# Designing a helical minibinder against a DUF3467 protein

The target is a DUF3467 domain-containing protein from an unclassified Paenibacillus, and the sequence used may represent one domain of it. Its site combines a largely hydrophobic helical face with neighboring strands and has charged residues at the edges.

Target sequence: MIEATKTQMIKYIDTKSSDYKRTYANGASLTVNPQGDISIDFFEESIKPLMITERPLEVRNEEEVVFNHDKNVLQVEREKKVSVTMEREQAKELVRWLLDNIMEEEDLL

Starting binder, 68 residues: SILEEMKKYVEENGKKLSKEELYEVLKKFVEKAAKKYEESGEEDEEAFLDLLGTAITMILIYAKKVNN

The two are predicted to dock like this:
């Protein structure tokens, strides 16, 4: 047993990498590589209307009349902004941190 | 997946919800994902990823609501 000590002083120093940037994301997708690491791809999702290429048929039959492009073709683009890869154990700690802040303490939200 | 269920629910209903109502709904989806993962003995990788993704996406959705 080491002797009791007073509070250990910890000083946090924040620096920015040469490629530091702020970016907006409204979604994330997750993948696992063969080594078992977790990759989180943060993206910005947006909806891009497209010209109808296969429908609608401009027929006055109610079953075949289409007036709304979002009913026929809807393209969702996901612009990848940043990818963060971490070891599985780090991802487990992230999940625990998120759950603790969502379920027990709402200090972040 | 629970993540996809949450996203669909928010797309269909999110504009009708207050910030507080939205938070409680999102929290329930995260709770459901956490329970599913726990019931697998914390060994189901798909459930783990679904939980992680759901929790991250909840924060993104809620942060947007609060800032608007």
């Amino acid at each position: 047993m080491i002797e009791a000590t007073k509070t250990q002083m910890i000083k946090y120093i924040d620096t920015k990498s040469s490629d530091y940037k702020r970016t907006y994301a409204n979604g994330a997708s997750l993948t696992v590589n063969p080594q078992g690491d977790i990759s989180i791809d943060f993206f910005e999702e947006s909806i891009k209307p497209l010209m109808i290429t296969e429908r609608p048929l401009e027929v006055r039959n109610e079953e075949e009349v289409v007036f709304n492009h979002d009913k026929n073709v809807l393209q969702v683009e996901r612009e990848k902004k940043v990818s963060v890869t971490m070891e599985r154990e780090q991802a487990k700690e992230l999940v625990r941190w998120l759950l603790d802040n969502i379920m027990e303490e709402e200090d972040l939200l | 997946s629970i993540l996809e269920e949450m996203k669909k629910y928010v797309e269909e209903n999110g504009k009708k919800l207050s910030k507080e109502e939205l938070y409680e709904v999102l929290k329930k989806f995260v709770e459901k994902a956490a329970k599913k993962y726990e019931e697998s003995g914390e060994e189901d990788e798909e459930a783990f990823l679904d939980l992680l993704g759901t929790a991250i996406t909840m924060i993104l959705i809620y942060a947007k609501k609060v800032n608007n």

The binder's second and third helices lie against the target's helical face (A91 to I102) and its surroundings, and the third also covers strand residues such as target L30 and I40. Every structure and binding outcome described here is computed rather than measured. Each round edits the template, meaning the best binder so far, and is compared with it.

## Round 1: E45Y and L52R

Binder E45 touches target V32 and forms a salt bridge with R88, while binder L52 rests on target L30, L94 and V95. The edits are expected to weaken the complex greatly, so the template stays.

No reliable binding arrangement emerges. Burying arginine among hydrophobic side chains is a plausible cause, but the loss of the acidic residue may also matter.

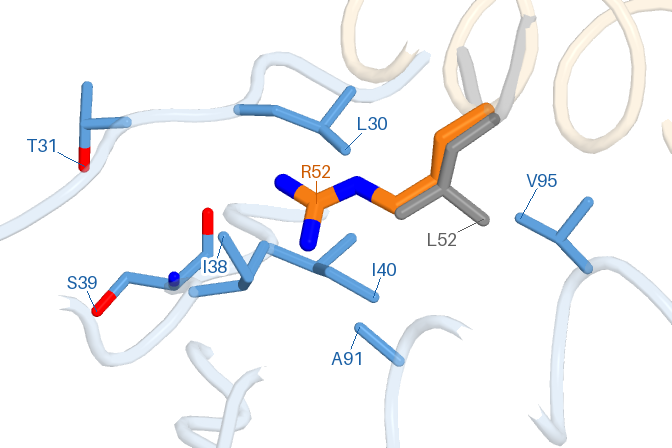
L52R, laid onto the earlier design's pose near target L30, I38, I40 and V95, with the old side chain gray, the new one orange and target residues blue. Each close-up shows one of several predicted models, with close polar atoms joined by dashes; the discussion ignores those that don't recur across predictions.

## Round 2: A34L and A55L

Binder A34 only grazes target L99, and binder A55 touches target L98. In the model, the pair improves binding, and this variant becomes the template.

L34 now meets target L99, and L55 spans target V95, L98 and L99, although binder L51 loses its contact with L99. The larger side chains probably fill space that alanine leaves open along the target helix.

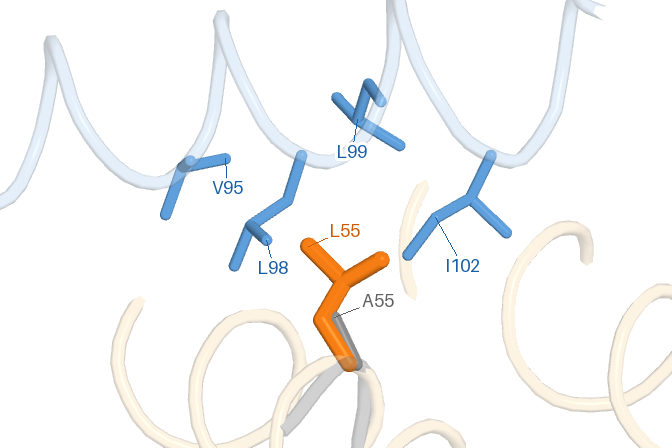
A55L beside target V95, L98, L99 and I102.

## Round 3: K7R and I56T

Binder K7 lies near the like-charged target R78, and binder I56 sits against target I40 and F42. The computed result is a large loss in affinity, and neither edit is kept.

R7 retains the charge repulsion. T56 reaches only target F42, and binder M58 loses target I102. A smaller, polar residue on this hydrophobic patch is the likelier problem, though it is not tested alone.

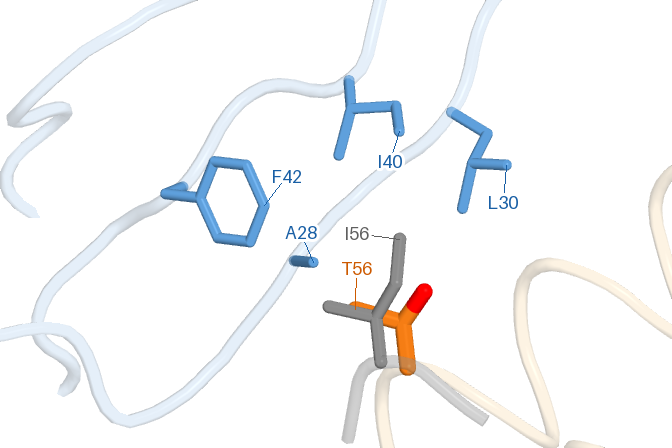
I56T beside target A28, L30, I40 and F42.

## Round 4: E45N and L60S

Binder E45 pairs with target R88, and binder L60 covers target N26 and G27. These edits are expected to weaken the complex, so the template stands.

N45 makes a neutral hydrogen bond to target R88. S60 bonds to the backbone of target N26 but no longer covers G27. The new bonds apparently cannot replace the salt bridge and leucine's surface, although the two losses cannot be separated.

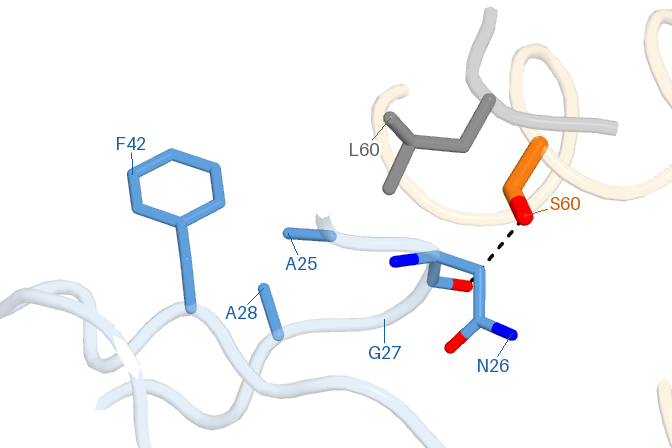
L60S beside target A25, N26, G27 and A28.

## Round 5: N13E and K27Q

Binder N13 has no stable target contact, and binder K27 leans on target M103. Modelled binding is essentially unchanged, and the template remains.

E13 also makes no lasting contact, while Q27 keeps target M103 and adds E104. Nearby contacts rearrange, but this edge position seems to accept either long, polar side chain.

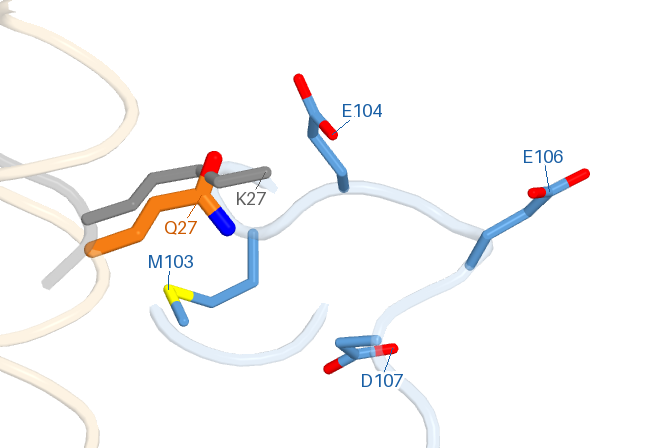
K27Q beside target M103, E104, E106 and D107.

## Round 6: K27W and L49F

Binder K27 touches target M103, and binder L49 nestles against target L30, V32 and I38. The prediction is a severe loss in affinity, and both edits are dropped.

The model finds no dependable placement for the binder, so there are no new contacts to interpret. Either aromatic side chain might be too bulky for its position.

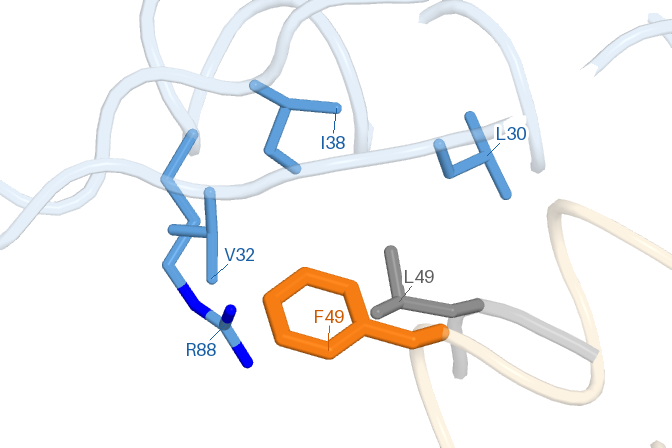
L49F beside target L30, V32, I38 and R88.

## Round 7: L34A and M58F

Binder L34 contacts target L99, and binder M58 contacts target I102. The edits are expected to leave the complex about as stable, so the template is retained.

A34 hardly reaches target L99, but binder L51 regains that contact. F58 rests on target I102 as methionine did, suggesting that either hydrophobic residue serves there.

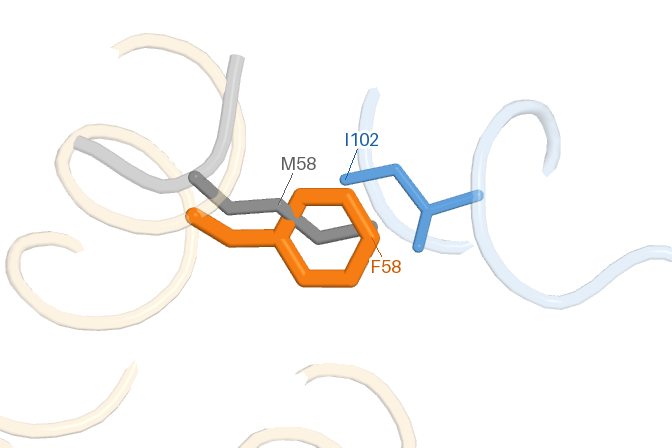
M58F beside target I102.

## Round 8: L34A and T57D

Binder L34 again starts against target L99, while binder T57 has no persistent contact. The pair has little computed effect on binding and is not adopted.

A34 just brushes target L99, and D57 just brushes target A28. Two tolerated returns to alanine suggest that A55L supplies most of the gain in round 2, although each comes with a second edit.

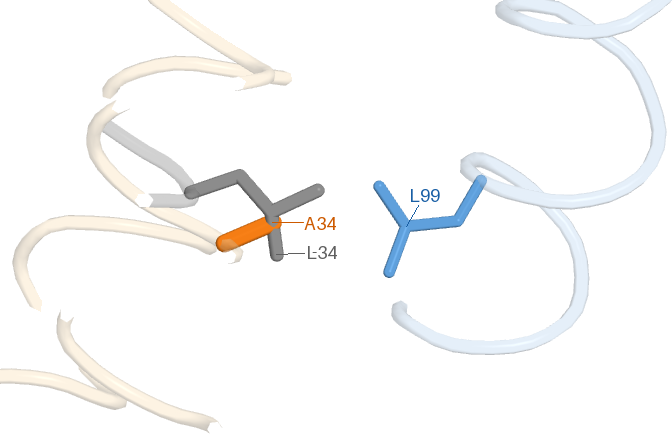
L34A beside target L99.

## Round 9: E31K and G53M

Binder E31 makes only marginal contact with target M103, as does binder G53 with target L30. The prediction is a gain in affinity, and the template takes both edits.

K31 lies against target M103 and forms a salt bridge with D107. M53 stretches over target A28, S29 and L30, while binder F48 loses target I38. Matching an acidic edge and covering more of the strand could both help, and methionine also favors a helix more than glycine does.

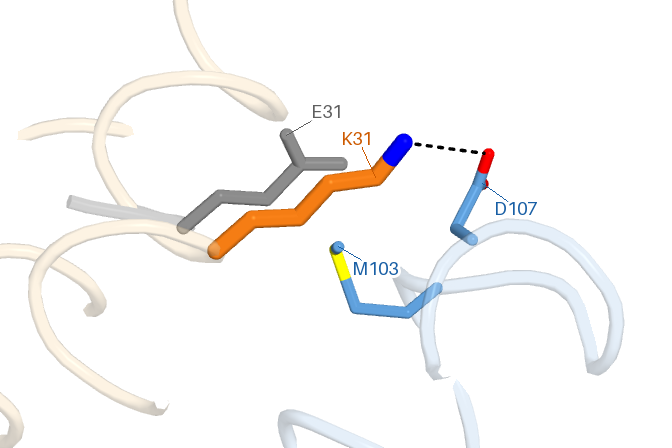
E31K beside target M103 and D107.

## Round 10: K27Q and K64A

In this template, binder K27 touches target M103 and forms its own salt bridge with D107. Binder K64 has no stable contact. The edits are expected to leave binding much the same, and the template is unchanged.

Q27 touches target M103 and E104, and A64 stays off the interface. The K27 salt bridge seems dispensable, perhaps because binder K31 also pairs with target D107.

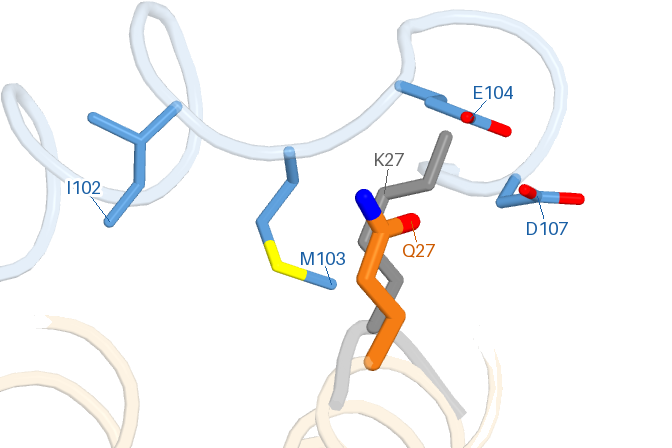
K27Q beside target I102, M103, E104 and D107.

## Round 11: K27Q and M53Q

Binder K27 meets target M103 and D107, and binder M53 covers target A28 to L30. In the model, the pair impairs binding, so it is set aside.

Q27 bonds to the backbone of target E104, and binder K31 no longer lies against target D107. Q53 bonds to the backbone of target A28 but packs only against L30. Because K27Q is tolerated in rounds 5 and 10, reduced strand coverage at position 53 is the likelier cause.

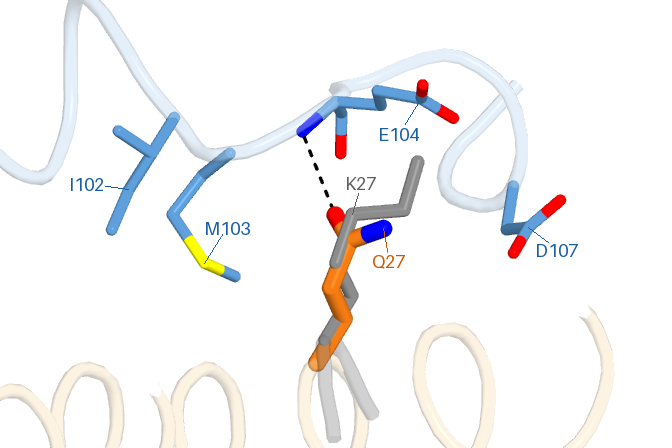
K27Q beside target I102, M103, E104 and D107.

## Round 12: S40A and M53Q

Binder S40 has no lasting target contact, whereas binder M53 lies across target A28, S29 and L30. Computed affinity falls, and the template stays.

A40 remains off the interface. Q53 repeats its backbone bond and narrower packing, and binder I56 loses target F42. This second decline with M53Q suggests that the strand favors hydrophobic coverage over an added hydrogen bond.

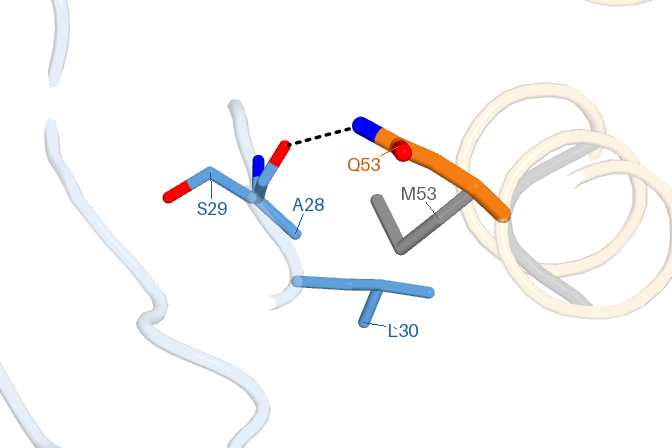
M53Q beside target A28, S29 and L30.

## Round 13: I2V and K8R

Binder I2 and K8 sit in the first helix, and neither engages the target consistently. The edits are expected to leave the complex essentially unchanged and are not carried forward.

V2 and R8 likewise make no stable contact, which probably explains why these conservative replacements matter so little.

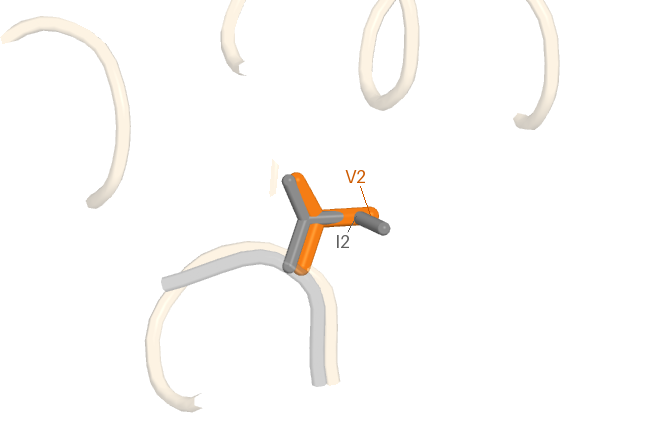
I2V, with no target residue close enough to be drawn.

## Round 14: L55V and I56F

Binder L55 spans target V95, L98 and L99, and binder I56 contacts target I40 and F42. Modelled binding is severely impaired, so the template stands.

V55 keeps only target L98. F56 adds target L94 and L98, while binder L49 loses target I38. Valine may leave a gap, and phenylalanine may crowd the space between helix and strands. Additional contacts need not mean a better fit.

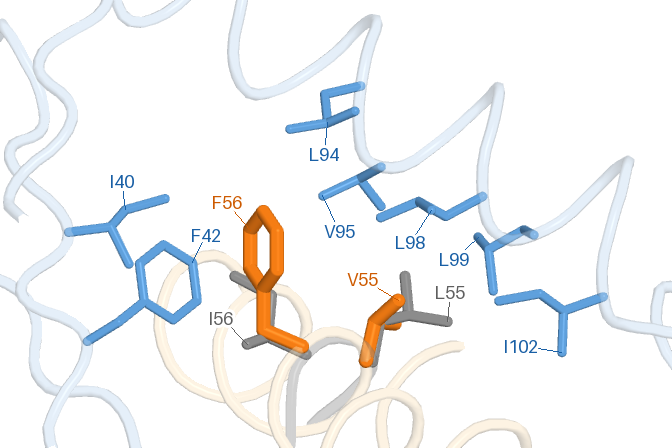
I56F and L55V beside target I40, F42, L94, V95, L98 and L99.

## Round 15: L52F and M58F

Binder L52 rests on target L30 and V95, and binder M58 on target I102. The prediction is no real difference in affinity, and the template remains.

F52 adds target I40 and L94, and F58 keeps I102. However, binder L49 loses target L30 and I38, and binder M53 loses target A28. The gains and losses may roughly cancel.

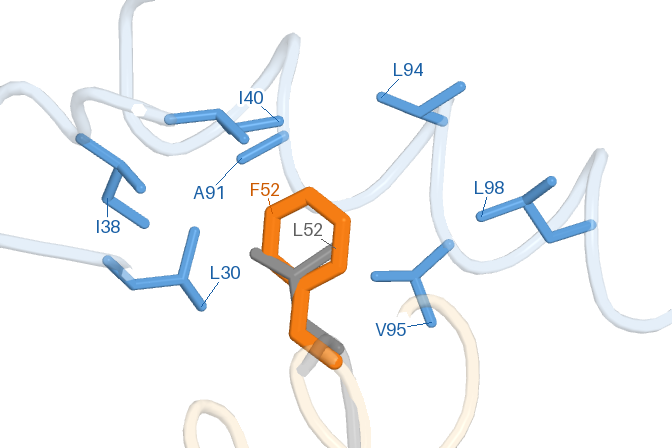
L52F beside target L30, I38, I40, L94 and V95.

## Round 16: L49I and L60Q

Binder L49 contacts target L30 and I38, and binder L60 covers target N26 and G27. These edits are expected to weaken the complex, and neither is kept.

I49 trades target I38 for V32. Q60 bonds to the backbone of target G27 but stops covering N26, and binder I56 loses target F42. As in round 4, a polar residue at 60 accompanies a decline, though the altered branching at 49 could contribute.

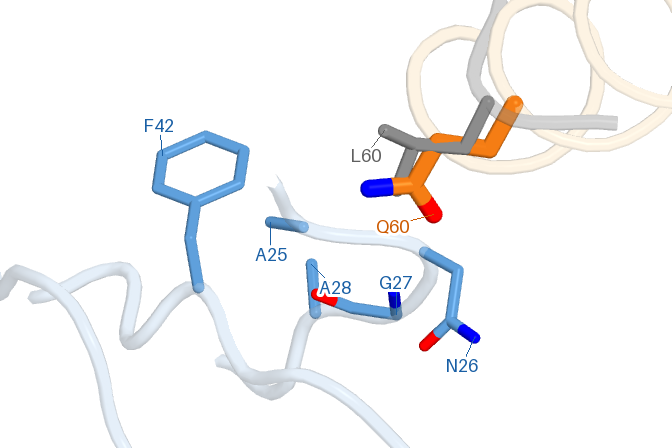
L60Q beside target A25, N26, G27 and A28.

## Round 17: K27F and L51M

Binder K27 touches target M103 and pairs with D107, while binder L51 touches target V95. In the model, binding is greatly impaired, and the template stays.

F27 and M51 keep the same neighbors, but the salt bridge disappears and the binder shifts. Binder L55, I56 and M58 lose target V95, F42 and I102, respectively. Since glutamine at 27 is tolerated without the bridge, aromatic bulk or the change at 51 is the likelier cause.

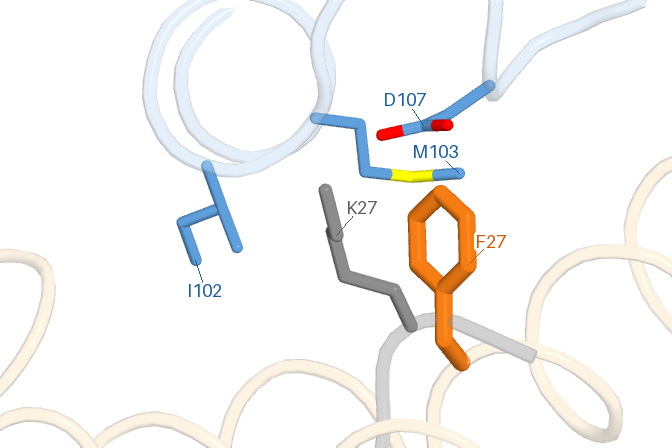
K27F beside target I102, M103 and D107.

## The resulting design

The best design comes from round 9 and carries E31K, A34L, G53M and A55L. It is predicted to bind better than the starting binder, with a confidently modelled interface.

Final sequence: SILEEMKKYVEENGKKLSKEELYEVLKKFVKKALKKYEESGEEDEEAFLDLLMTLITMILIYAKKVNN

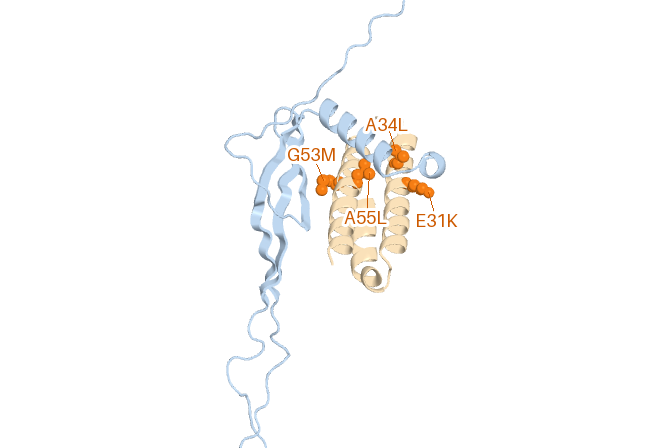
The final complex, with the target pale blue, the binder pale orange and side chains that differ from the start as orange spheres.

## What the target wants from a binder

The predictions favor a continuous hydrophobic face on the binder's third helix. Binder F48, L51, L55, M58 and I59 follow the target helix, while binder L49, M53, I56 and L60 cover the strands and L52 bridges the two. Leucine at 55, methionine at 53 and isoleucine at 56 appear well matched. Phenylalanine is tolerated at 52 and 58, and leucine at 34 seems optional.

At the edges, the predictions favor binder E45 opposite target R88 and binder K31 near target D107, although neither is tested alone. Position 27 accepts lysine or glutamine.

Designs fare worse in the models with polar or charged replacements at 52, 53, 56 or 60, aromatic residues at 27, 49 or 56, or valine at 55. Most of these cautions rest on paired edits, but together they argue against trading a close hydrophobic fit for a hydrogen bond or extra bulk.